# Fitting a minibinder to a ChsH2 OB-fold domain protein

How does a small protein grip a surface made largely of aromatic rings, prolines and leucines? This site on a ChsH2 C-terminal OB-fold domain-containing protein from Burkholderiales spreads such side chains across strands and loops, with relatively few polar groups among them. A binder has to shield that oily surface from water while keeping its own fold.

Target sequence: MTTPAPGLWSSDTPATLQASRHRDTGARHFPALPAHSPLAAQYDTVPVRGAGTVYSFTVIHPAPKTGLPPYALGYVDLDGPLRVFGRLEGKERPAIGDRYAPVADATFGYVFQAEQD

The starting binder has 66 residues: GRIKITKKAIEKYLKEKGYKALYININPASEDGKQYLAQAMVLDKNDDLYFLTLILDSEDFELEDD

The predicted pose of the binder on its target:
Amino acid sequence: MTTPAPGLWSSDTPATLQASRHRDTGARHFPALPAHSPLAAQYDTVPVRGAGTVYSFTVIHPAPKTGLPPYALGYVDLDGPLRVFGRLEGKERPAIGDRYAPVADATFGYVFQAEQD
Amino acid sequence: GRIKITKKAIEKYLKEKGYKALYININPASEDGKQYLAQAMVLDKNDDLYFLTLILDSEDFELEDD
């Protein structure tokens, strides 16, 4: 059994990306705080639900000698509200307004995978 | 092992920017190992709390074998 990267994902099946929610204000932040971190008592761990909307992105071009293709990094606005930065996968060209959902990734911890319209 | 950016290197970088890091999560952001994402919970000099996302170039940081 392969589990998603610890510290980012719940132990549930299926695993859910986890965030912090301030108990008094309701403000959400990524990632969830470990139980023993400073200030952890002020926050709840909450799941990230569903796809979000690309707010902004940039495309990184690795050095030509690597042979690697360009890849996108960007901010995704998720319910909560919650804005999370990460890799955008699944489309050749992401666009502002596109829908992306968090997916566990063995290399990157998490990526945002494009939803098909 | 693998070469990677250390938590201590990121803490030093944040301290130079005036932040005390309370928690740092680090993940690779590129297949060639040149980009990393760090999610950090930090305090500024006024003890105000911030959650920061950092895009880090491995060439700018001290690396260790994993």
């Amino acid at each position: 059994m392969t589990t998603p990267a610890p510290g980012l994902w719940s132990s549930d099946t299926p695993a859910t990306l986890q965030a912090s929610r301030h108990r008094d204000t309701g403000a959400r932040h990524f990632p969830a705080l470990p139980a023993h971190s400073p200030l952890a008592a002020q926050y709840d761990t909450v799941p990230v639900r569903g796809a979000g909307t690309v707010y902004s992105f940039t495309v990184i071009h690795p050095a030509p000698k690597t042979g690697l293709p360009p890849y996108a990094l960007g901010y995704v606005d998720l319910d909560g509200p919650l804005r999370v930065f990460g890799r955008l996968e699944g489309k050749e060209r992401p666009a502002i307004g596109d829908r992306y959902a968090p997916v566990a990734d063995a290399t990157f911890g998490y990526v945002f995978q494009a939803e098909q319209d | 092992g693998r070469i990677k950016i250390t938590k201590k290197a990121i803490e030093k970088y944040l301290k130079e920017k005036g932040y005390k890091a309370l928690y740092i999560n680090i993940n690779p952001a590129s297949e060639d190992g040149k980009q990393y994402l760090a999610q950090a919970m930090v305090l500024d000099k006024n003890d105000d709390l911030y959650f920061l996302t950092l895009i880090l170039d491995s060439e700018d940081f001290e690396l260790e074998d994993d």

Every structure and effect described here comes from computer prediction, with nothing measured. Each variant is made from the running best and compared with it.

## 1. What do leucine in place of Tyr23 and glutamate in place of Leu37 do?

Binder Tyr23 rests against target Pro31 and Pro34, and binder Leu37 against target Phe85. With both mutations, predicted affinity decreases, and the binder has no reliable placement. Losing a ring beside the prolines or putting a charge beside phenylalanine could each be responsible.

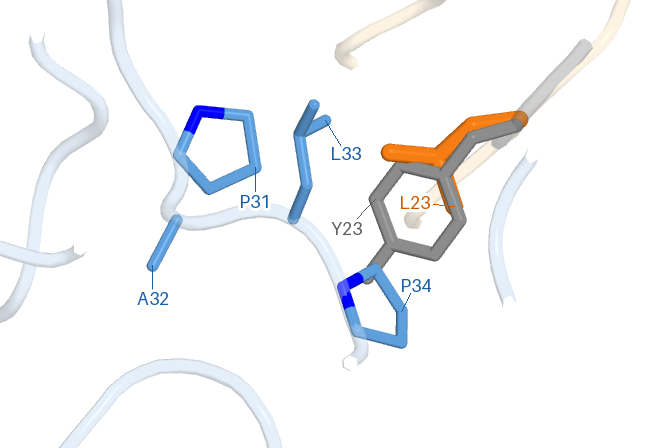
Leucine in place of Tyr23, laid onto the earlier pose near target Pro31 and Pro34, with the old side chain gray, the new one orange and target residues blue. The close-ups each come from a single predicted structure, whose polar contacts are dashed; the text goes by what most predictions agree on, which may be fewer bonds.

## 2. What about serine in place of Glu31?

Glu31, in a binder loop, touches target Leu68. Predicted affinity decreases with serine, and the binding arrangement becomes uncertain. Serine may be too short to supply the contact that glutamate's carbon chain makes.

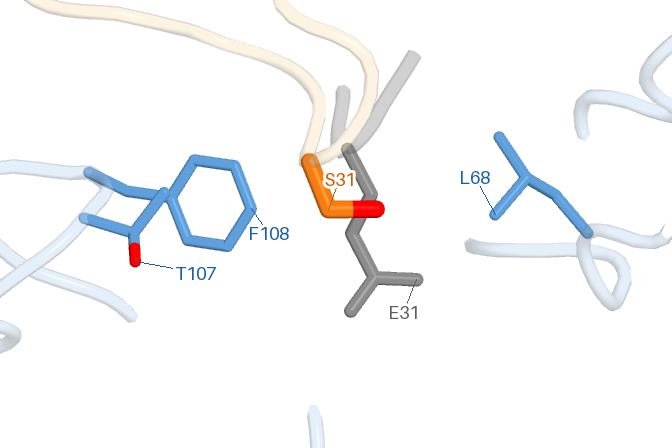
Serine in place of Glu31, with target Leu68, Thr107 and Phe108.

## 3. How does histidine fare in place of Phe51?

Phe51, on the binder's third strand, meets target His29 and Tyr43. The mutation decreases predicted affinity and leaves no dependable pose. A smaller, more polar ring probably suits this aromatic patch less well.

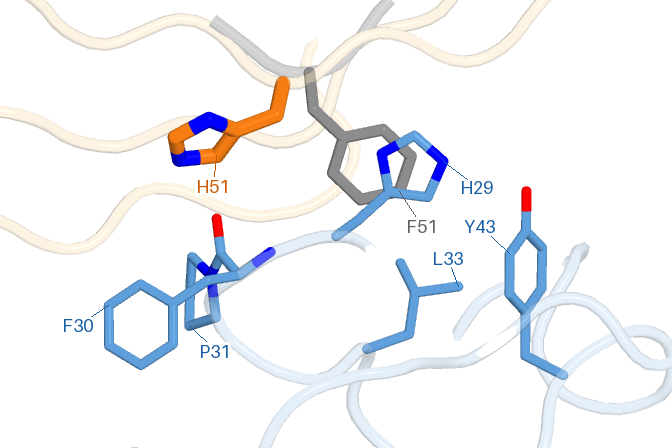
Histidine in place of Phe51, with target His29, Phe30 and Tyr43.

## 4. What comes of tyrosine in place of Asn27 and tryptophan in place of Ser30?

Asn27, on the binder's first strand, touches target Phe108, while Ser30 in the following loop touches target Tyr71. Predicted affinity decreases for the pair. With no trustworthy pose to inspect, crowding by either large ring is only a guess.

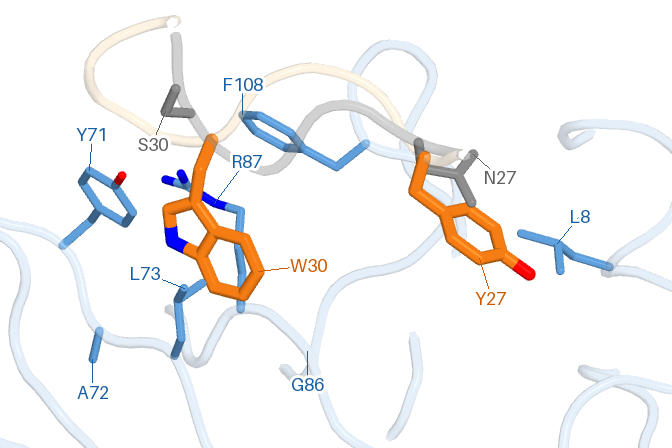
Tyrosine in place of Asn27 and tryptophan in place of Ser30, laid onto the earlier pose near target Tyr71, Arg87 and Phe108.

## 5. What does leucine do in place of Gln35?

Gln35, on the binder's second strand, only grazes target Tyr71. Here predicted affinity increases greatly. Leu35 settles against target Ile60, likely because its branched hydrocarbon covers that nonpolar side chain better than an amide can. This variant becomes the running best.

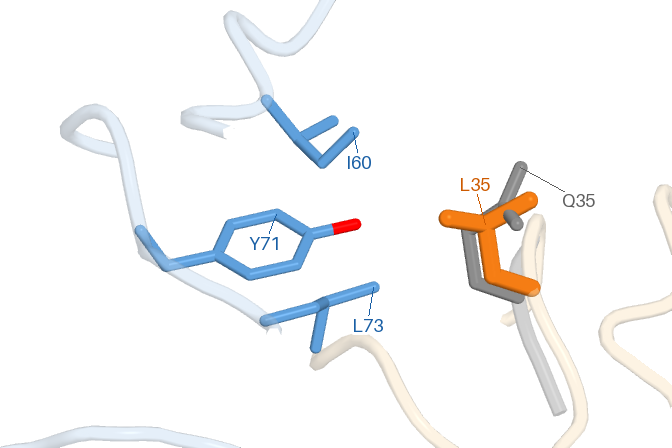
Leucine in place of Gln35, with target Ile60, Tyr71 and Leu73.

## 6. What about methionine in place of Leu35 and tyrosine in place of Phe51?

Binder Leu35 contacts target Ile60, and binder Phe51 contacts target His29 and Tyr43. Together these mutations decrease predicted affinity. Met35 loses Ile60 and just brushes target Tyr71, while Tyr51 keeps His29 but loses Tyr43. Either loss could account for the result.

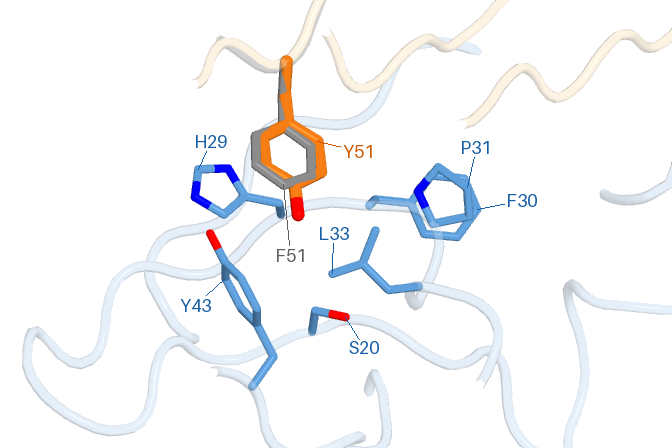
Tyrosine in place of Phe51, with target His29, Phe30 and Tyr43.

## 7. What follows from lysine in place of Glu31 and glutamate in place of Ile55?

Binder Glu31 lies against target Leu68, and Ile55, on the binder's third strand, against target Phe85. A large decrease in predicted affinity follows, with no convincing pose. Burying a carboxylate against Phe85 would be costly, though the charge reversal in the loop may also contribute.

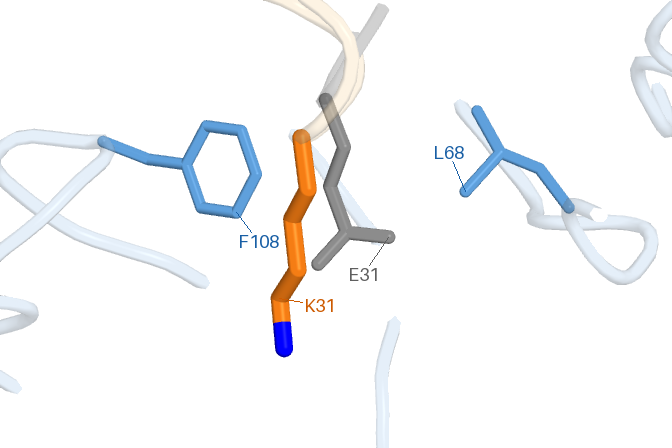
Lysine in place of Glu31, with target Leu68 and Phe108.

## 8. What does isoleucine do in place of Glu64?

Glu64, in the binder's tail, has no lasting contact with the target. Predicted affinity decreases. Ile64 makes no steady contact either, but binder Leu35 loses its hold on target Ile60. The contacts do not explain how the effect travels.

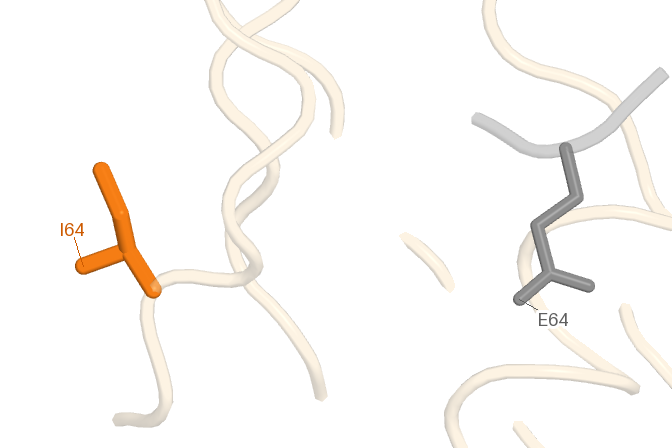
Isoleucine in place of Glu64, with the old binder laid onto the new pose and no target residue close enough to draw.

## 9. How do tryptophan in place of Asn27 and threonine in place of Phe51 fare?

Binder Asn27 touches target Phe108, and binder Phe51 sits against target His29 and Tyr43. The combination decreases predicted affinity. Trp27 spreads across target Ala5, Leu8, Thr107, Phe108 and Gly109, while Thr51 hydrogen-bonds to His29 but gives up the ring packing. Binder Gln39 also loses target Pro31. Removing the ring may outweigh the added contacts, although neither mutation is tested alone.

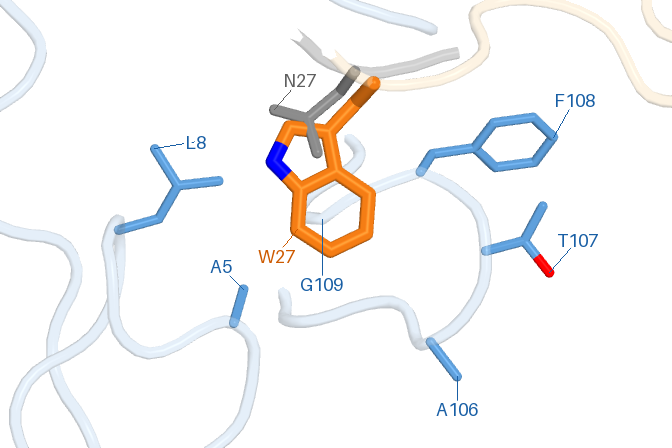
Tryptophan in place of Asn27, with target Ala5, Leu8, Thr107 and Phe108.

## 10. What about tryptophan in place of Phe51?

The binder's Phe51 again starts against target His29 and Tyr43. Predicted affinity increases with tryptophan, and the variant becomes the running best.

Trp51 keeps both partners, reaches target Ser20, Phe30 and Leu33, and hydrogen-bonds to the backbone of target Pro31. Neighboring contacts rearrange, with binder Pro28 gaining target Phe108 and binder Thr53 losing target Phe85. The broad indole ring probably fills this patch more completely than the smaller side chains tried here.

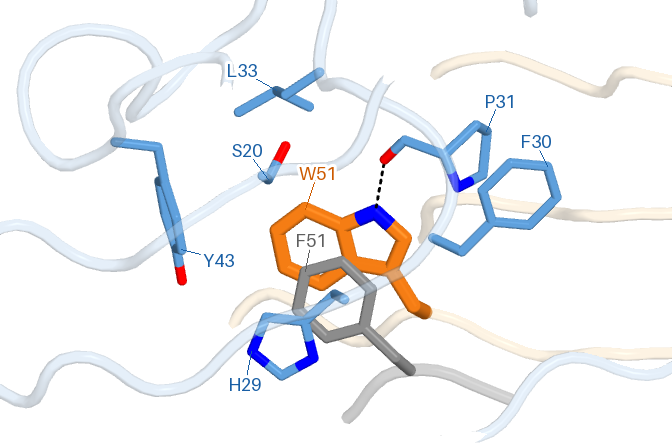
Tryptophan in place of Phe51, with target Ser20, His29, Phe30, Pro31, Leu33 and Tyr43.

## 11. What does glutamine do in place of Asp65?

Asp65 sits in the binder's tail without a steady target partner. Predicted affinity decreases sharply. Gln65 finds no partner either, yet binder Trp51 loses target Ser20 and Phe30, while binder Tyr23 regains target Pro31. The looser seating of Trp51 may matter, but its link to the tail is unexplained.

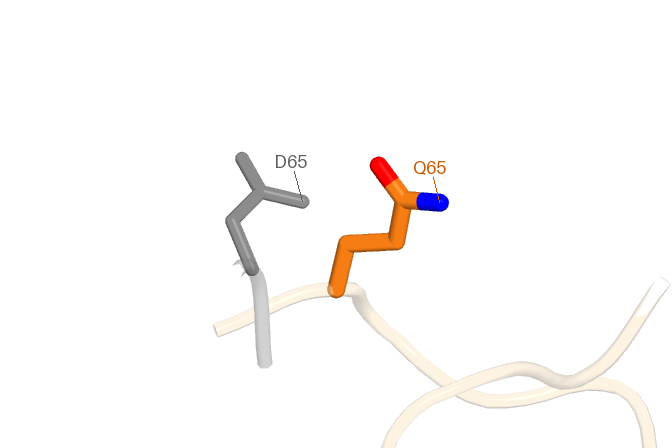
Glutamine in place of Asp65, with the old binder laid onto the new pose and no target residue within drawing range.

## 12. What comes of lysine in place of Pro28 and histidine in place of Gln39?

Binder Pro28 touches target Phe108. Gln39, on the binder's second strand, lies against target Phe30 and Pro31 and hydrogen-bonds to target Tyr110. Predicted affinity stays about the same, so neither mutation is kept. Lys28 adds target Thr107, and His39 preserves glutamine's interactions while also leaning on Tyr110. The replacements seem to do much the same jobs.

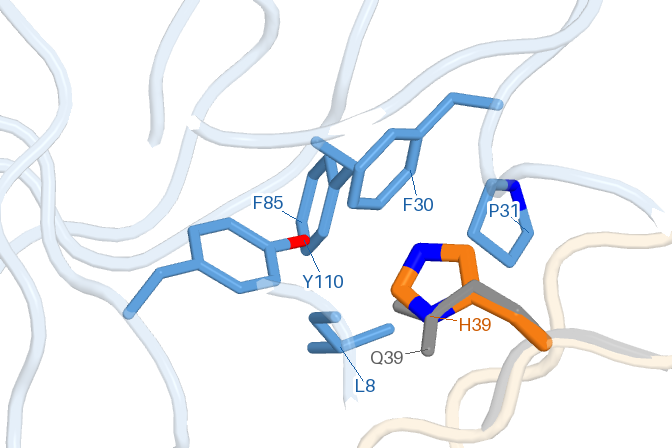
Histidine in place of Gln39, with target Phe30, Pro31 and Tyr110.

## 13. How does leucine fare in place of Glu31?

The binder's Glu31 still rests on target Leu68. Leucine leaves predicted affinity essentially unchanged and is not carried forward. It keeps Leu68 and adds target Phe108. Set beside the serine variant, this suggests that reach matters more here than negative charge.

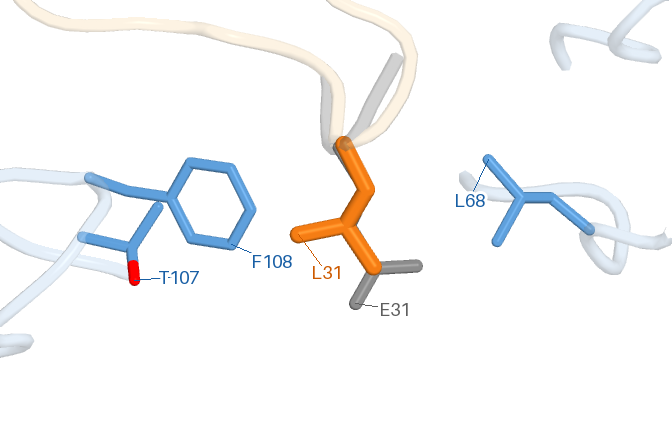
Leucine in place of Glu31, with target Leu68, Thr107 and Phe108.

## 14. What about phenylalanine in place of Leu37?

Leu37, on the binder's second strand, covers target Phe85. Predicted affinity holds about level, and the running best stands. Phe37 extends to target Gly86 and Tyr110, but binder Gln39 loses its hydrogen bond to Tyr110 and binder Asn27 loses target Phe108. The gains and losses plausibly cancel.

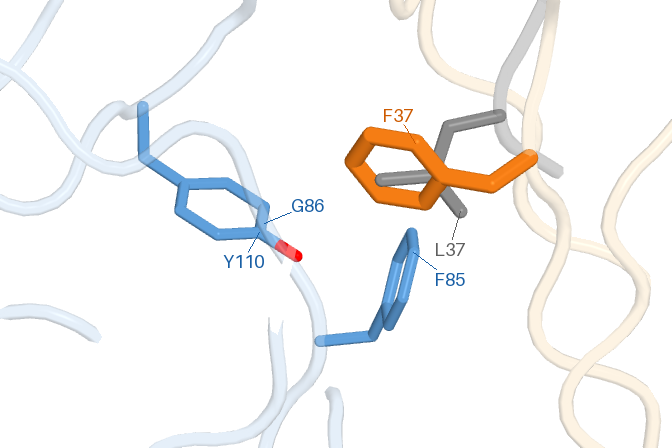
Phenylalanine in place of Leu37, with target Phe85, Gly86 and Tyr110.

## 15. What do histidine in place of Gly1 and tryptophan in place of Ser30 do?

Gly1, at the binder's tip, has no regular target contact, while binder Ser30 touches target Tyr71. The pair brings a steep decrease in predicted affinity and no reliable pose. Both variants containing Trp30 lose their placement, which suggests too much bulk in this loop, though each carries another mutation.

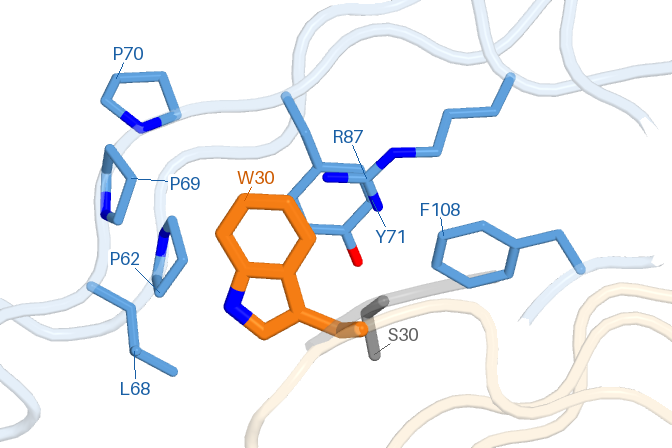
Tryptophan in place of Ser30, with target Pro62, Leu68, Tyr71 and Arg87.

## 16. What follows from valine in place of Asp32?

Asp32, in the same binder loop, contacts target Leu68. Predicted affinity decreases greatly. Val32 keeps Leu68 and adds target Thr66, so the contacts offer no explanation. Aspartate often stabilizes turns, and branched valine may suit the loop's shape poorly.

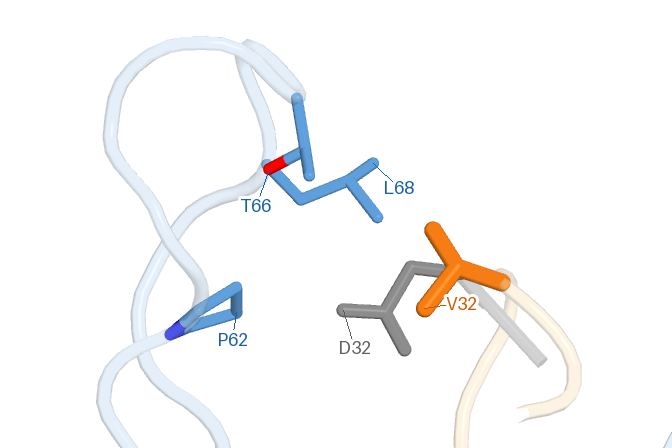
Valine in place of Asp32, with target Pro62, Thr66 and Leu68.

## 17. What about isoleucine in place of both Leu37 and Leu49?

Binder Leu37 touches target Phe85, and Leu49, on the binder's third strand, touches target Leu33, Leu39 and Tyr43. The double mutation increases predicted affinity, giving a new running best.

Ile37 keeps Phe85, while Ile49 retains only Leu39. Among other shifts, binder Leu22 regains target Leu39, and binder Tyr23 and Asn25 meet target Pro31. Isoleucine favors strands and may steady the binder's sheet, but the credit cannot be divided between the mutations.

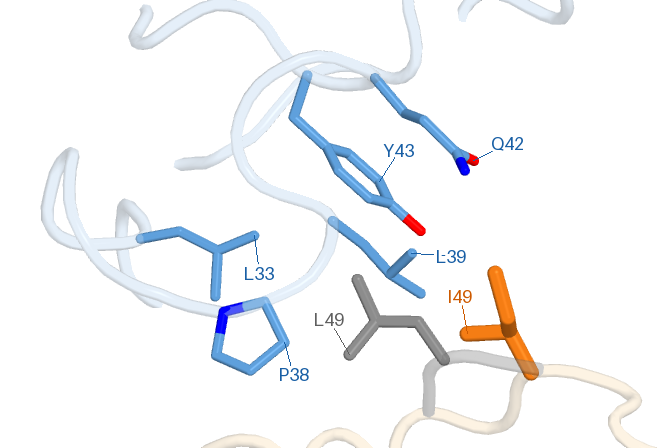
Isoleucine in place of Leu49, with target Leu33, Leu39 and Tyr43.

## 18. How do alanine in place of Tyr23 and proline in place of Ala29 fare?

Binder Tyr23 lies across target Pro31, Leu33 and Pro34, and the backbone of binder Ala29 hydrogen-bonds to target Arg87. Predicted affinity decreases by a wide margin. The binder adopts a different pose, with Ala23 only skimming target Tyr71 and Leu73, and Pro29 lacking a steady partner. Losing the ring or constraining the loop could each unseat it.

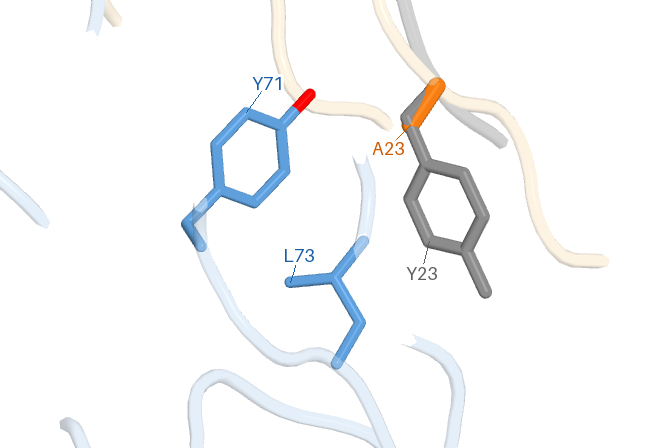
Alanine in place of Tyr23, with the old binder laid onto the new pose near target Tyr71 and Leu73.

## What does this target want?

The best design overall is variant 17, which carries Leu35, Ile37, Ile49 and Trp51. Its modelled interface is confident, and its predicted affinity is far above that of the starting binder.

Final sequence: GRIKITKKAIEKYLKEKGYKALYININPASEDGKLYIAQAMVLDKNDDIYWLTLILDSEDFELEDD

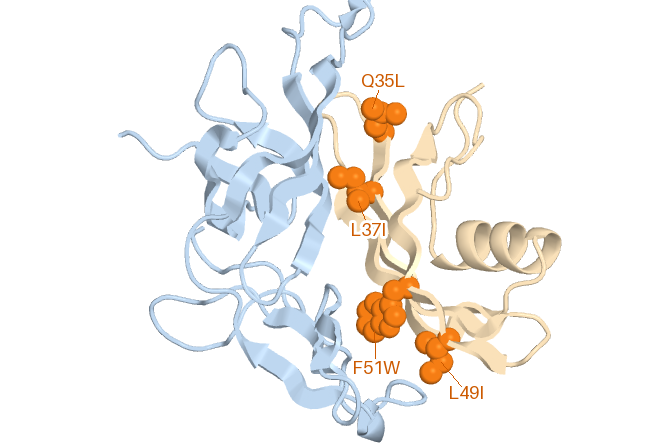
The final complex, with the target pale blue, the binder pale orange and side chains that differ from the start as orange spheres.

The predictions most clearly favor leucine at binder position 35, against target Ile60, and tryptophan at 51, in the patch around target His29, Phe30 and Tyr43. Isoleucines at 37 and 49 are favored as a pair. They belong to a hydrophobic face on which binder Ile37 and Ile55 cover target Phe85, and binder Leu22 and Ile49 cover target Leu39.

Around that face, the predictions support keeping binder Tyr23 against the target's prolines, a hydrogen-bonding side chain at 39 for target Tyr110, and Ala29 with its backbone bond to target Arg87. In the binder's loop they favor a small residue at 30, enough length at 31 to reach target Leu68, and aspartate at 32.

They argue against smaller side chains at binder position 51 and, less firmly because the evidence comes from paired mutations, against charges facing target Phe85. Even the acidic tail is best left alone, since mutating binder Glu64 or Asp65 decreases predicted affinity. Extra contacts alone are a poor guide, as several variants gain them with no predicted benefit.